# Exploring a minibinder for an Actinoplanes CheY-like protein

The starting design is an 82-residue minibinder that rests its helix against a CheY-like chemotaxis protein from Actinoplanes. Nothing here was made or assayed: structures and outcomes alike are computed.

Target sequence: MAVLLIAEDDEDIAAVLTRVCRRAGVTVLRAPDGQAAFEMLEEQHPDALLTDLGMPRMDGWELIRKVRAHPEMSDMPVAILSGQITPGDPRAAELACAVLLKPCPNDRLVTAIQELLSHEHDQTCTG

Starting design: MEAEIKRLGENRYVAYIKDSEGRYYAVFRRVDPKTGGATARVYSARAENGKVVEVLEEVRKPALVEKYTLIGYYLVQEFPAQ

Folding the sequences together gives this model.
Amino acid sequence: MAVLLIAEDDEDIAAVLTRVCRRAGVTVLRAPDGQAAFEMLEEQHPDALLTDLGMPRMDGWELIRKVRAHPEMSDMPVAILSGQITPGDPRAAELACAVLLKPCPNDRLVTAIQELLSHEHDQTCTG
Amino acid sequence: MEAEIKRLGENRYVAYIKDSEGRYYAVFRRVDPKTGGATARVYSARAENGKVVEVLEEVRKPALVEKYTLIGYYLVQEFPAQ
């Protein structure tokens, strides 16, 4: 069973996202910030990352940059779920496999996670 | 977080939410069937024995309104209306 790491600093939002994402047939791990997420990526080797951008200590952009720079995780499937990303943001095109704008319909989120895990879209894509 | 969803009418729902800090909220949501557009109003709530029994003041803090509006949006799509 595939493992999805969700980086989200609000415990209540993380809980509801976990419920939705489980419909994709994944085990869900949660990290409360980018630093915790990076440590969990190194220690538990999840199959994909879903990250918000606005997080304490290490934001989602810094998290993704560290992942892409890491010799063993540089091709990690990454999706961004955010309400504060400008359409066409060049950082998202360079760094993320998918960009999902909040609010995102639940079925769209589930589909995006399934596509993320298939490796068929390990290049930059849009939601 | 714990939640209960109730249907109030066609395209109208309330989500009763107990957050991770033990506080209770009621999120009233209406969806316009023509546009798909939705409105939400967020209230604090009081519970007895884990069940909301009273809807209190409307929440005014923008960050809290945004948070519970978003949670309500996700929940309505996952829970069958009761």
């Amino acid at each position: 069973m595939a493992v999805l790491l969700i980086a989200e600093d609000d415990e209540d939002i993380a809980a509801v996202l976990t419920r939705v994402c489980r419909r994709a047939g994944v085990t869900v791990l949660r990290a409360p910030d980018g630093q915790a997420a990076f440590e969990m990526l190194e220690e538990q080797h999840p199959d994909a990352l879903l990250t918000d951008l606005g997080m304490p200590r290490m934001d989602g952009w810094e998290l993704i940059r560290k992942v892409r720079a890491h010799p063993e995780m540089s091709d990690m499937p990454v999706a961004i779920l955010s309400g504060q990303i400008t359409p066409g943001d060049p950082r998202a095109a360079e760094l993320a496999c998918a960009v999902l704008l909040k609010p995102c319909p639940n079925d769209r989120l589930v589909t995006a996670i399934q596509e993320l895990l298939s490796h068929e879209h390990d290049q930059t894509c849009t939601g | 977080m714990e939640a209960e969803i109730k249907r109030l009418g066609e395209n109208r729902y309330v989500a009763y939410i107990k957050d991770s800090e033990g506080r209770y909220y009621a999120v009233f949501r209406r969806v316009d069937p023509k546009t798909g557009g939705a409105t939400a109003r967020v209230y604090s709530a009081r519970a007895e024995n884990g069940k909301v029994v009273e809807v209190l003041e409307e929440v005014r803090k923008p960050a809290l309104v945004e948070k519970y509006t978003l949670i309500g949006y996700y929940l309505v799509q996952e829970f069958p209306a009761q």

At one end of the site, binder K67 and the loop residue S20 meet the target's acidic D10, E11 and D12. Binder L70, I71, Y73, Y74 and L75 cover a nonpolar patch formed by target I13, V16, L17 and P103 to P105, while binder Q77 and E78 reach target N106.

Every substitution is in the binder. Each variant is built from and compared with the working design, the best so far.

## 1. What comes of R to N at position 23, R to F at 29 and L to I at 64?

These two strand residues and one helix residue have no steady target contact.

Prediction: Predicted affinity is lower. The replacements also stay clear of the target, so contacts do not explain the loss.

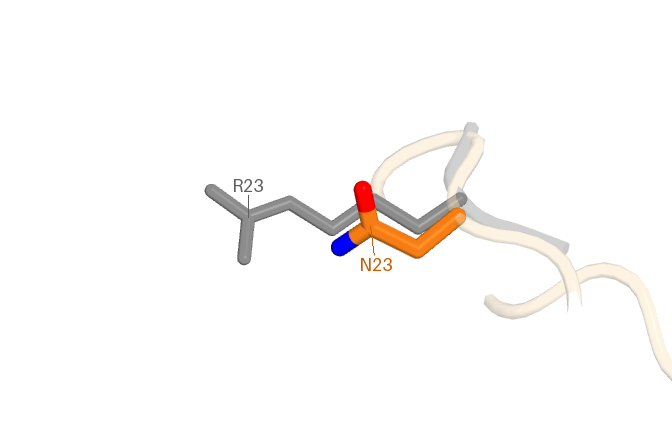
R to N at position 23, with no target residue near enough to draw; close-ups show old side chains gray, new ones orange and target residues blue. Each close-up shows one of several predicted models, with close polar atoms joined by dashes; a bond that most other predictions lack is treated as absent in the text.

## 2. What about S to I at position 20, Y to R at 68 and F to I at 79?

Binder S20 touches target E11 and hydrogen-bonds to D12. In the helix, Y68 grazes target D12 and F79 grazes target R19.

Prediction: Predicted affinity is much lower, and no reliable binding arrangement emerges. Losing the serine hydroxyl may contribute, since isoleucine cannot replace its hydrogen bond.

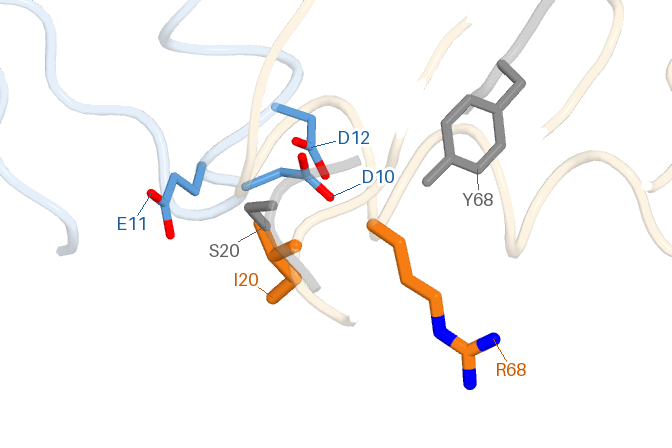
S to I at position 20 and Y to R at 68, overlaid on the earlier pose beside target D10, E11 and D12.

## 3. How do D to S at position 19, K to D at 61 and G to M at 72 fare?

Binder D19, on a strand, lies near the similarly charged target D12. Loop K61 and helix G72 make no lasting contact.

Prediction: The set is predicted to be beneficial and becomes the working design. Binder S19 only brushes target D12, and the other two remain away. Relief of charge repulsion is a plausible reason, though not isolated.

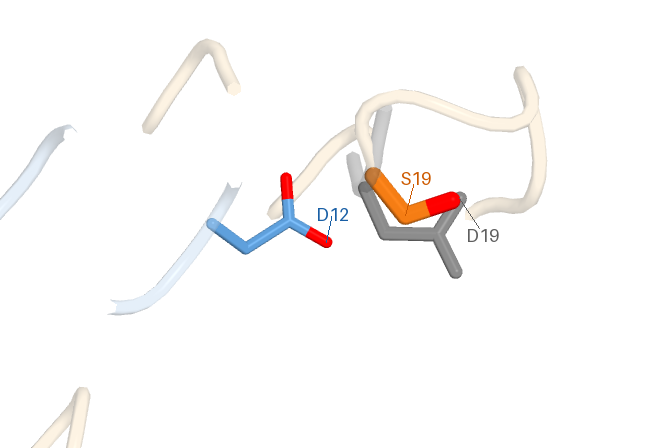
D to S at position 19, beside target D12.

## 4. What follows from S to N at position 19, K to Y at 67 and Q to F at 77?

Binder S19 brushes target D12, K67 forms salt bridges with target D10 and D12, and Q77 hydrogen-bonds to target N106.

Prediction: Predicted affinity drops sharply, and the binder's placement is uncertain. The aromatic replacements probably sacrifice polar anchors at both ends of the site.

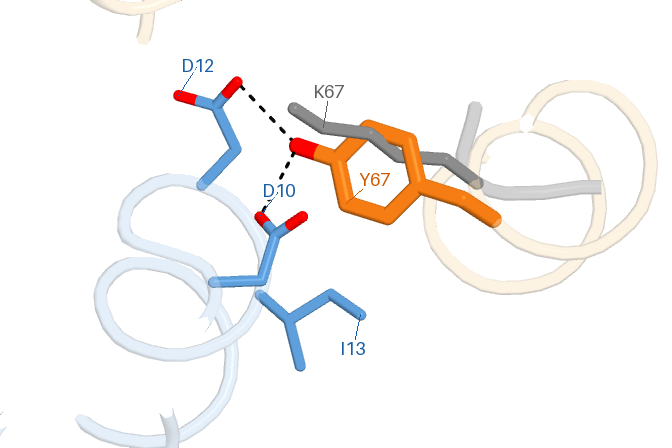
K to Y at position 67, with target D10, D12 and I13.

## 5. What about S to T at position 19, M to V at 72 and P to L at 80?

Only S19 reaches the target, lightly, at D12.

Prediction: These substitutions are predicted to be deleterious. Binder T19 keeps that light touch, while binder E78 leaves target R23 and N106 for a salt bridge with R19. No cause is clear.

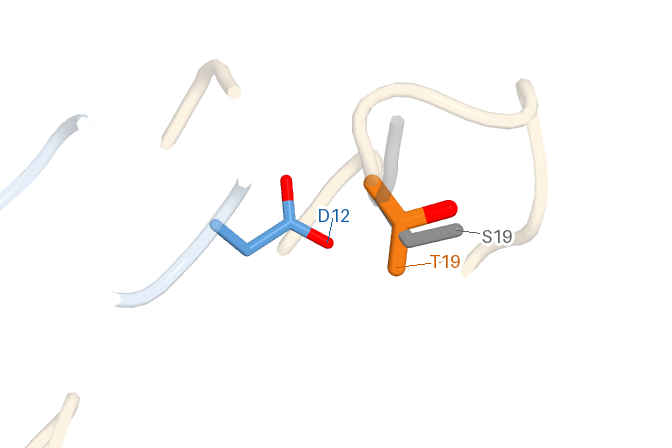
S to T at position 19, near target D12.

## 6. What do Y to W at position 24 and G to E at 37 do?

Both are strand positions without steady target contact.

Prediction: The pair is predicted to be roughly neutral, and the working design stays. Neither new side chain engages the target.

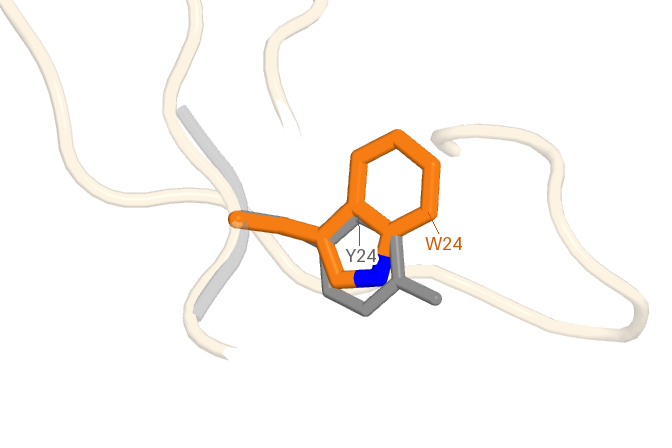
Y to W at position 24, with no target residue close enough to show.

## 7. How do Y to F at position 73, Y to W at 74 and E to Y at 78 fare?

Binder Y73 covers target P103 to P105, and Y74 lies against target V16 and L17. Binder E78 pairs with target R23 and hydrogen-bonds to N106.

Prediction: Predicted affinity is far lower. Binder F73 keeps its contacts, and W74 adds target I13, L81, K102 and a hydrogen bond to the C104 backbone. However, position 78 loses its salt bridge, and both it and Q77 lose a hydrogen bond to target N106. Extra packing apparently does not compensate.

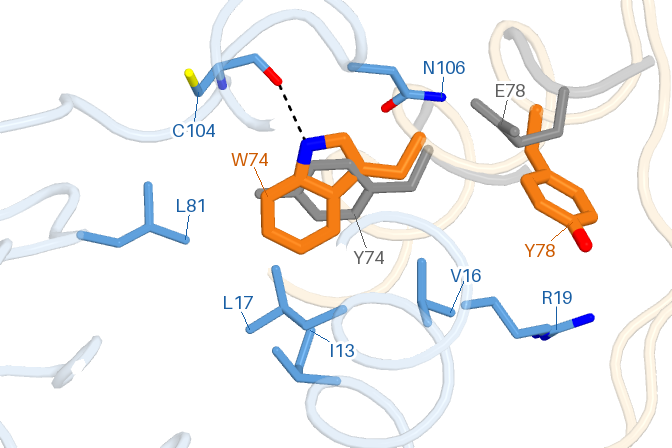
Y to W at position 74 and E to Y at 78, among target I13, V16, L17, R19, L81, C104 and N106.

## 8. What comes of S to D at position 19, K to D at 34 and Y to F at 73?

Binder S19 skims target D12, loop K34 has no steady contact, and Y73 rests on target P103 to P105.

Prediction: The combination is predicted to be deleterious. Binder F73 preserves the packing, but D19 again puts negative charge near target D12, which fits the repulsion suggested by variant 3.

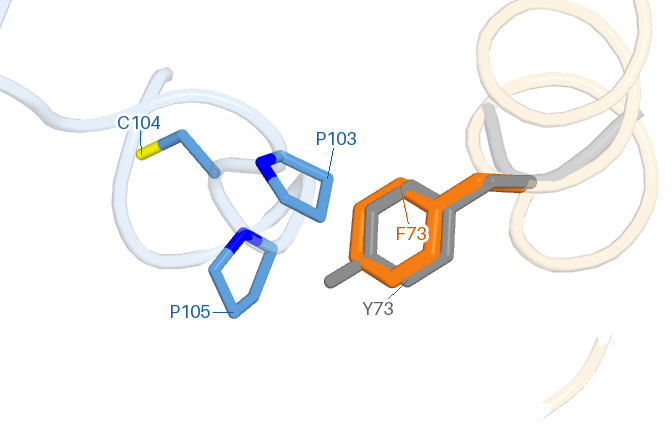
Y to F at position 73, against target P103, C104 and P105.

## 9. What about M to R at position 1, L to F at 70 and Y to F at 74?

Binder M1 touches target D12, L70 touches target P103, and Y74 meets target V16 and L17.

Prediction: A large fall in affinity is predicted. Binder R1 loses contact, while F70 adds target I13, L17 and K102, and F74 adds target N106 and L109. The longer reach could reflect crowding, but the cause is unresolved.

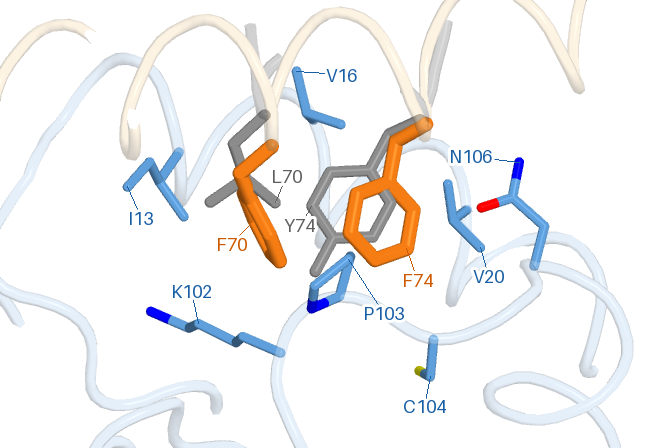
Y to F at position 74 and L to F at 70, with target I13, V16, V20, K102, P103, C104 and N106.

## 10. What follows from K to M at position 67, Y to R at 74 and E to Q at 78?

Binder K67 and E78 supply the salt bridges, and Y74 covers target V16 and L17.

Prediction: The set is predicted to be strongly deleterious, with no dependable pose. Removing those charge pairs while placing arginine on a nonpolar patch probably accounts for it.

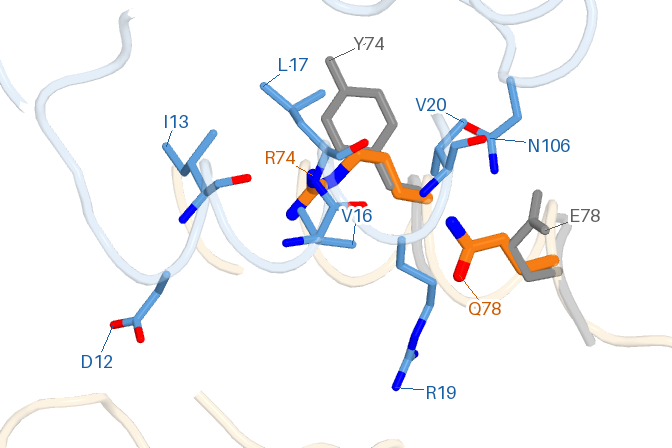
Y to R at position 74 and E to Q at 78, overlaid on the earlier pose near target V16, L17, R19 and N106.

## 11. What do R to V at position 12, F to V at 28 and P to L at 80 do?

These two strand residues and one helix residue lack steady target contact.

Prediction: Predicted affinity is higher, and this becomes the working design. The replacements stay off the target, but binder L70 gains target I13 and Y74 gains target V20, suggesting an indirect adjustment of the helix. Binder E78 trades target R23 and N106 for R19, as in variant 5, so that switch alone cannot explain the gain.

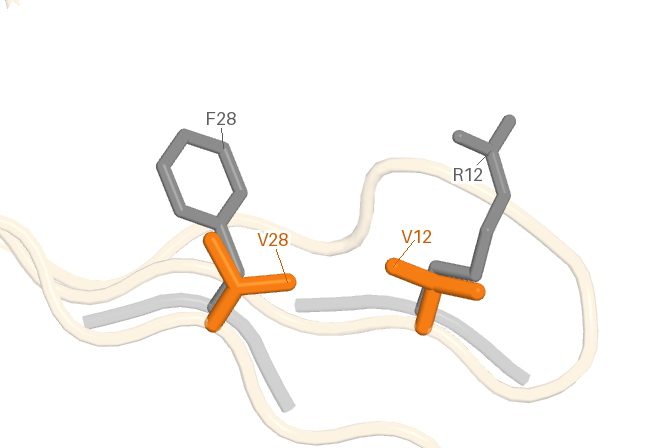
R to V at position 12 and F to V at 28, with no target residue within drawing range.

## 12. How do S to L at position 20, K to R at 67 and Y to I at 74 fare?

Binder S20 and K67 both bond to target D12, and Y74 spans target V16, L17 and V20.

Prediction: Predicted affinity is much lower. Binder L20 keeps only the backbone hydrogen bond, R67 bridges only to target D10, and I74 loses target L17 and V20. Both the polar grip and the nonpolar cover appear to suffer.

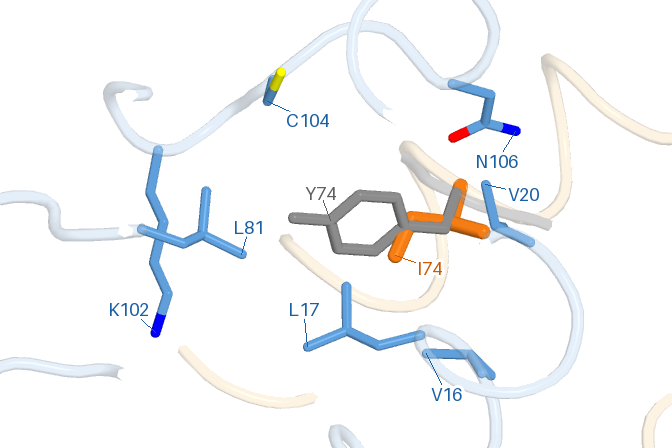
Y to I at position 74, with target V16, L17, V20, L81, K102, C104 and N106.

## 13. What about I to V at position 71, L to D at 75 and Q to N at 77?

Binder I71 contacts target D12 and I13, L75 contacts target V16, and Q77 bonds to target N106.

Prediction: The trio is predicted to be highly deleterious, leaving the pose uncertain. Aspartate likely suits target V16 poorly, and the shorter valine and asparagine may not reach their partners.

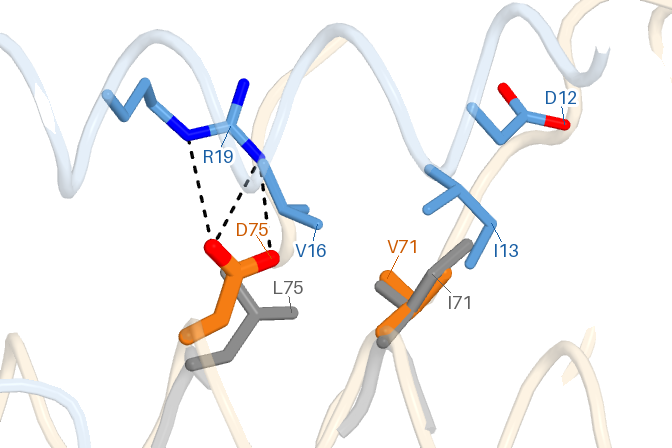
I to V at position 71 and L to D at 75, near target D12, I13, V16 and R19.

## 14. What comes of S to E at position 20, L to M at 75 and E to K at 78?

Binder S20 bonds to target D12, L75 rests on target V16, and E78 pairs with target R19.

Prediction: Predicted affinity falls steeply, and no convincing complex forms. Repulsion is a likely cause, with glutamate facing the target's acids and lysine facing its arginine.

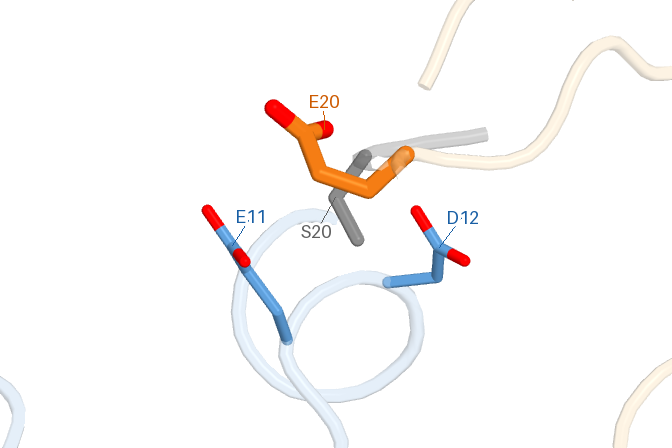
S to E at position 20, beside target E11 and D12.

## 15. What do E to D at position 10, I to L at 71 and Q to N at 82 do?

Binder I71 sits against target D12 and I13. The two loop residues have no lasting contact.

Prediction: Though conservative, these are predicted to be strongly deleterious. Binder L71 and M1 gain target V16, but K67, Y74 and L75 lose target I13, V20 and V16, respectively. Leucine's different branching may unsettle its neighbors.

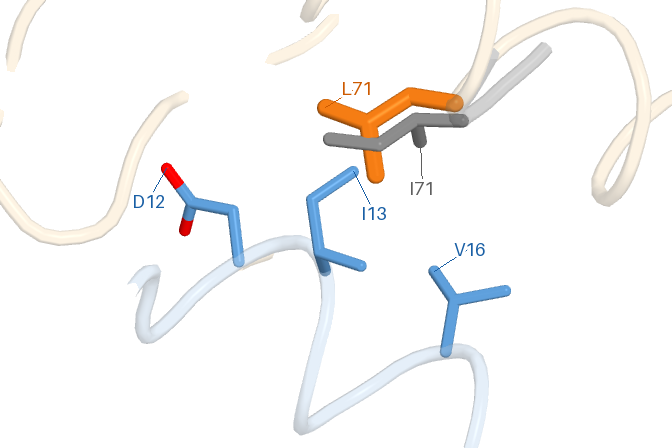
I to L at position 71, with target D12, I13 and V16.

## 16. What follows from M to K at position 1, S to Y at 19 and E to Y at 78?

Binder M1 and, faintly, S19 touch target D12. Binder E78 pairs with target R19.

Prediction: Predicted affinity is far lower. Binder K1 loses contact, and Y78 touches target R19 and R23 without a salt bridge. Binder Y19 presses on target D12 and may displace S20, whose hydrogen bonds disappear.

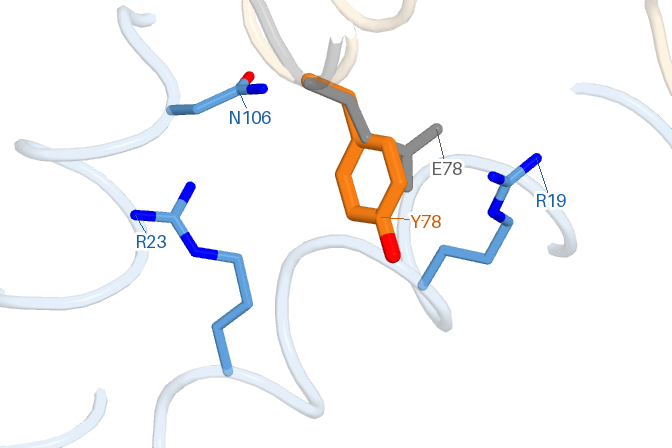
E to Y at position 78, near target R19, R23 and N106.

## 17. How do I to V at position 5 and Y to H at 74 fare?

Strand residue I5 has no steady contact. Binder Y74 touches target V16, L17 and V20 and makes a backbone hydrogen bond with N106.

Prediction: Predicted affinity is higher, making this the working design. Binder H74 gives up target V20 but adds a second hydrogen bond to N106, while Q77 loses one. A compact ring that both packs and bonds may suit this spot, although V5 could also contribute.

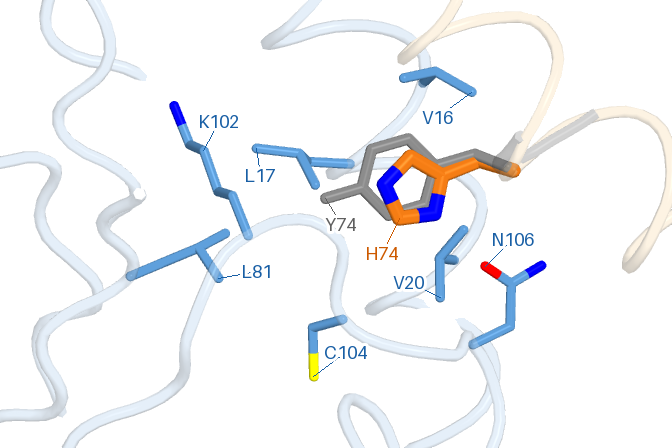
Y to H at position 74, with target V16, L17, V20, L81, K102, C104 and N106.

## 18. What about A to L at position 3, K to E at 67 and I to R at 71?

Strand residue A3 grazes target R19. Binder K67 pairs with target D10 and D12, and I71 lies on target D12 and I13.

Prediction: A large loss of affinity is predicted, without a trustworthy pose. Glutamate probably repels the target's aspartates, and arginine may fit poorly against its I13.

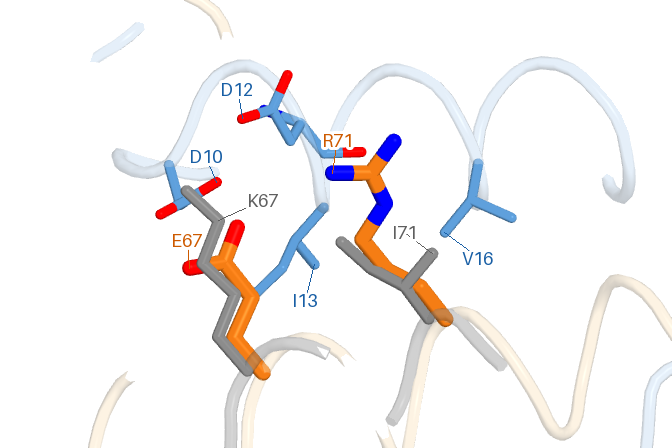
K to E at position 67 and I to R at 71, overlaid on the earlier pose near target D10, D12, I13 and V16.

## 19. What comes of K to L at position 67 and L to K at 70?

Binder K67 bridges to target D10 and D12, while L70 contacts target I13 and P103.

Prediction: The swap is predicted to be very deleterious, and the binder finds no settled position. Each side chain likely faces the wrong chemistry, with leucine beside acids and lysine beside nonpolar residues.

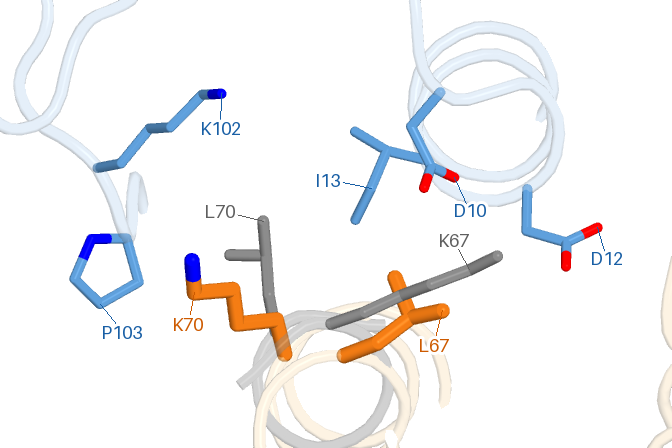
K to L at position 67 and L to K at 70, with target D10, D12, I13, K102 and P103.

## What does this target want from a binder?

The best design is variant 17, which also carries the substitutions of variants 3 and 11. Its modelled interface is confident, and its predicted affinity is far higher than the starting design's.

Final design: MEAEVKRLGENVYVAYIKSSEGRYYAVVRRVDPKTGGATARVYSARAENGKVVEVLEEVRDPALVEKYTLIMYHLVQEFLAQ

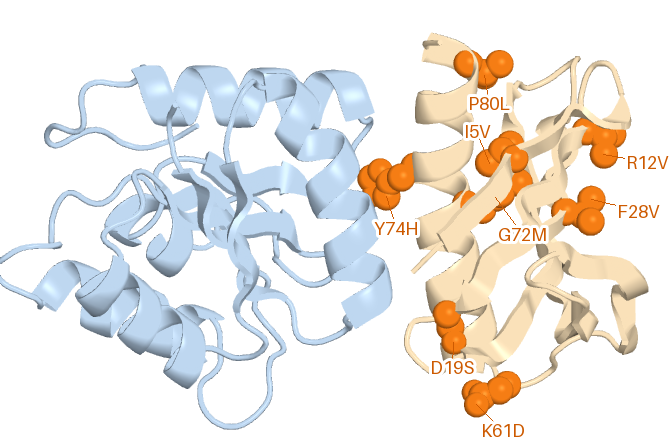
The final complex, with the target pale blue, the binder pale orange and side chains that differ from the start as orange spheres.

Because substitutions came in groups, preferences at single positions remain inferences. At the target's acidic D10 to D12, the predictions favor lysine at binder position 67, a hydrogen-bonding serine at 20 and a small, uncharged serine at 19, with M1 alongside.

Across the target's nonpolar patch, they favor binder L70, I71 and L75, with Y73 over target P103 to P105. Histidine at binder position 74 combines packing on target V16 and L17 with bonding to N106. Binder Q77 also holds target N106, and an acidic residue at 78 complements target R19.

The predictions disfavor acids facing target D12, lost salt bridges and charges on the nonpolar patch. They also caution against larger rings chosen just to add contact, and against assuming that conservative or noncontacting substitutions are harmless.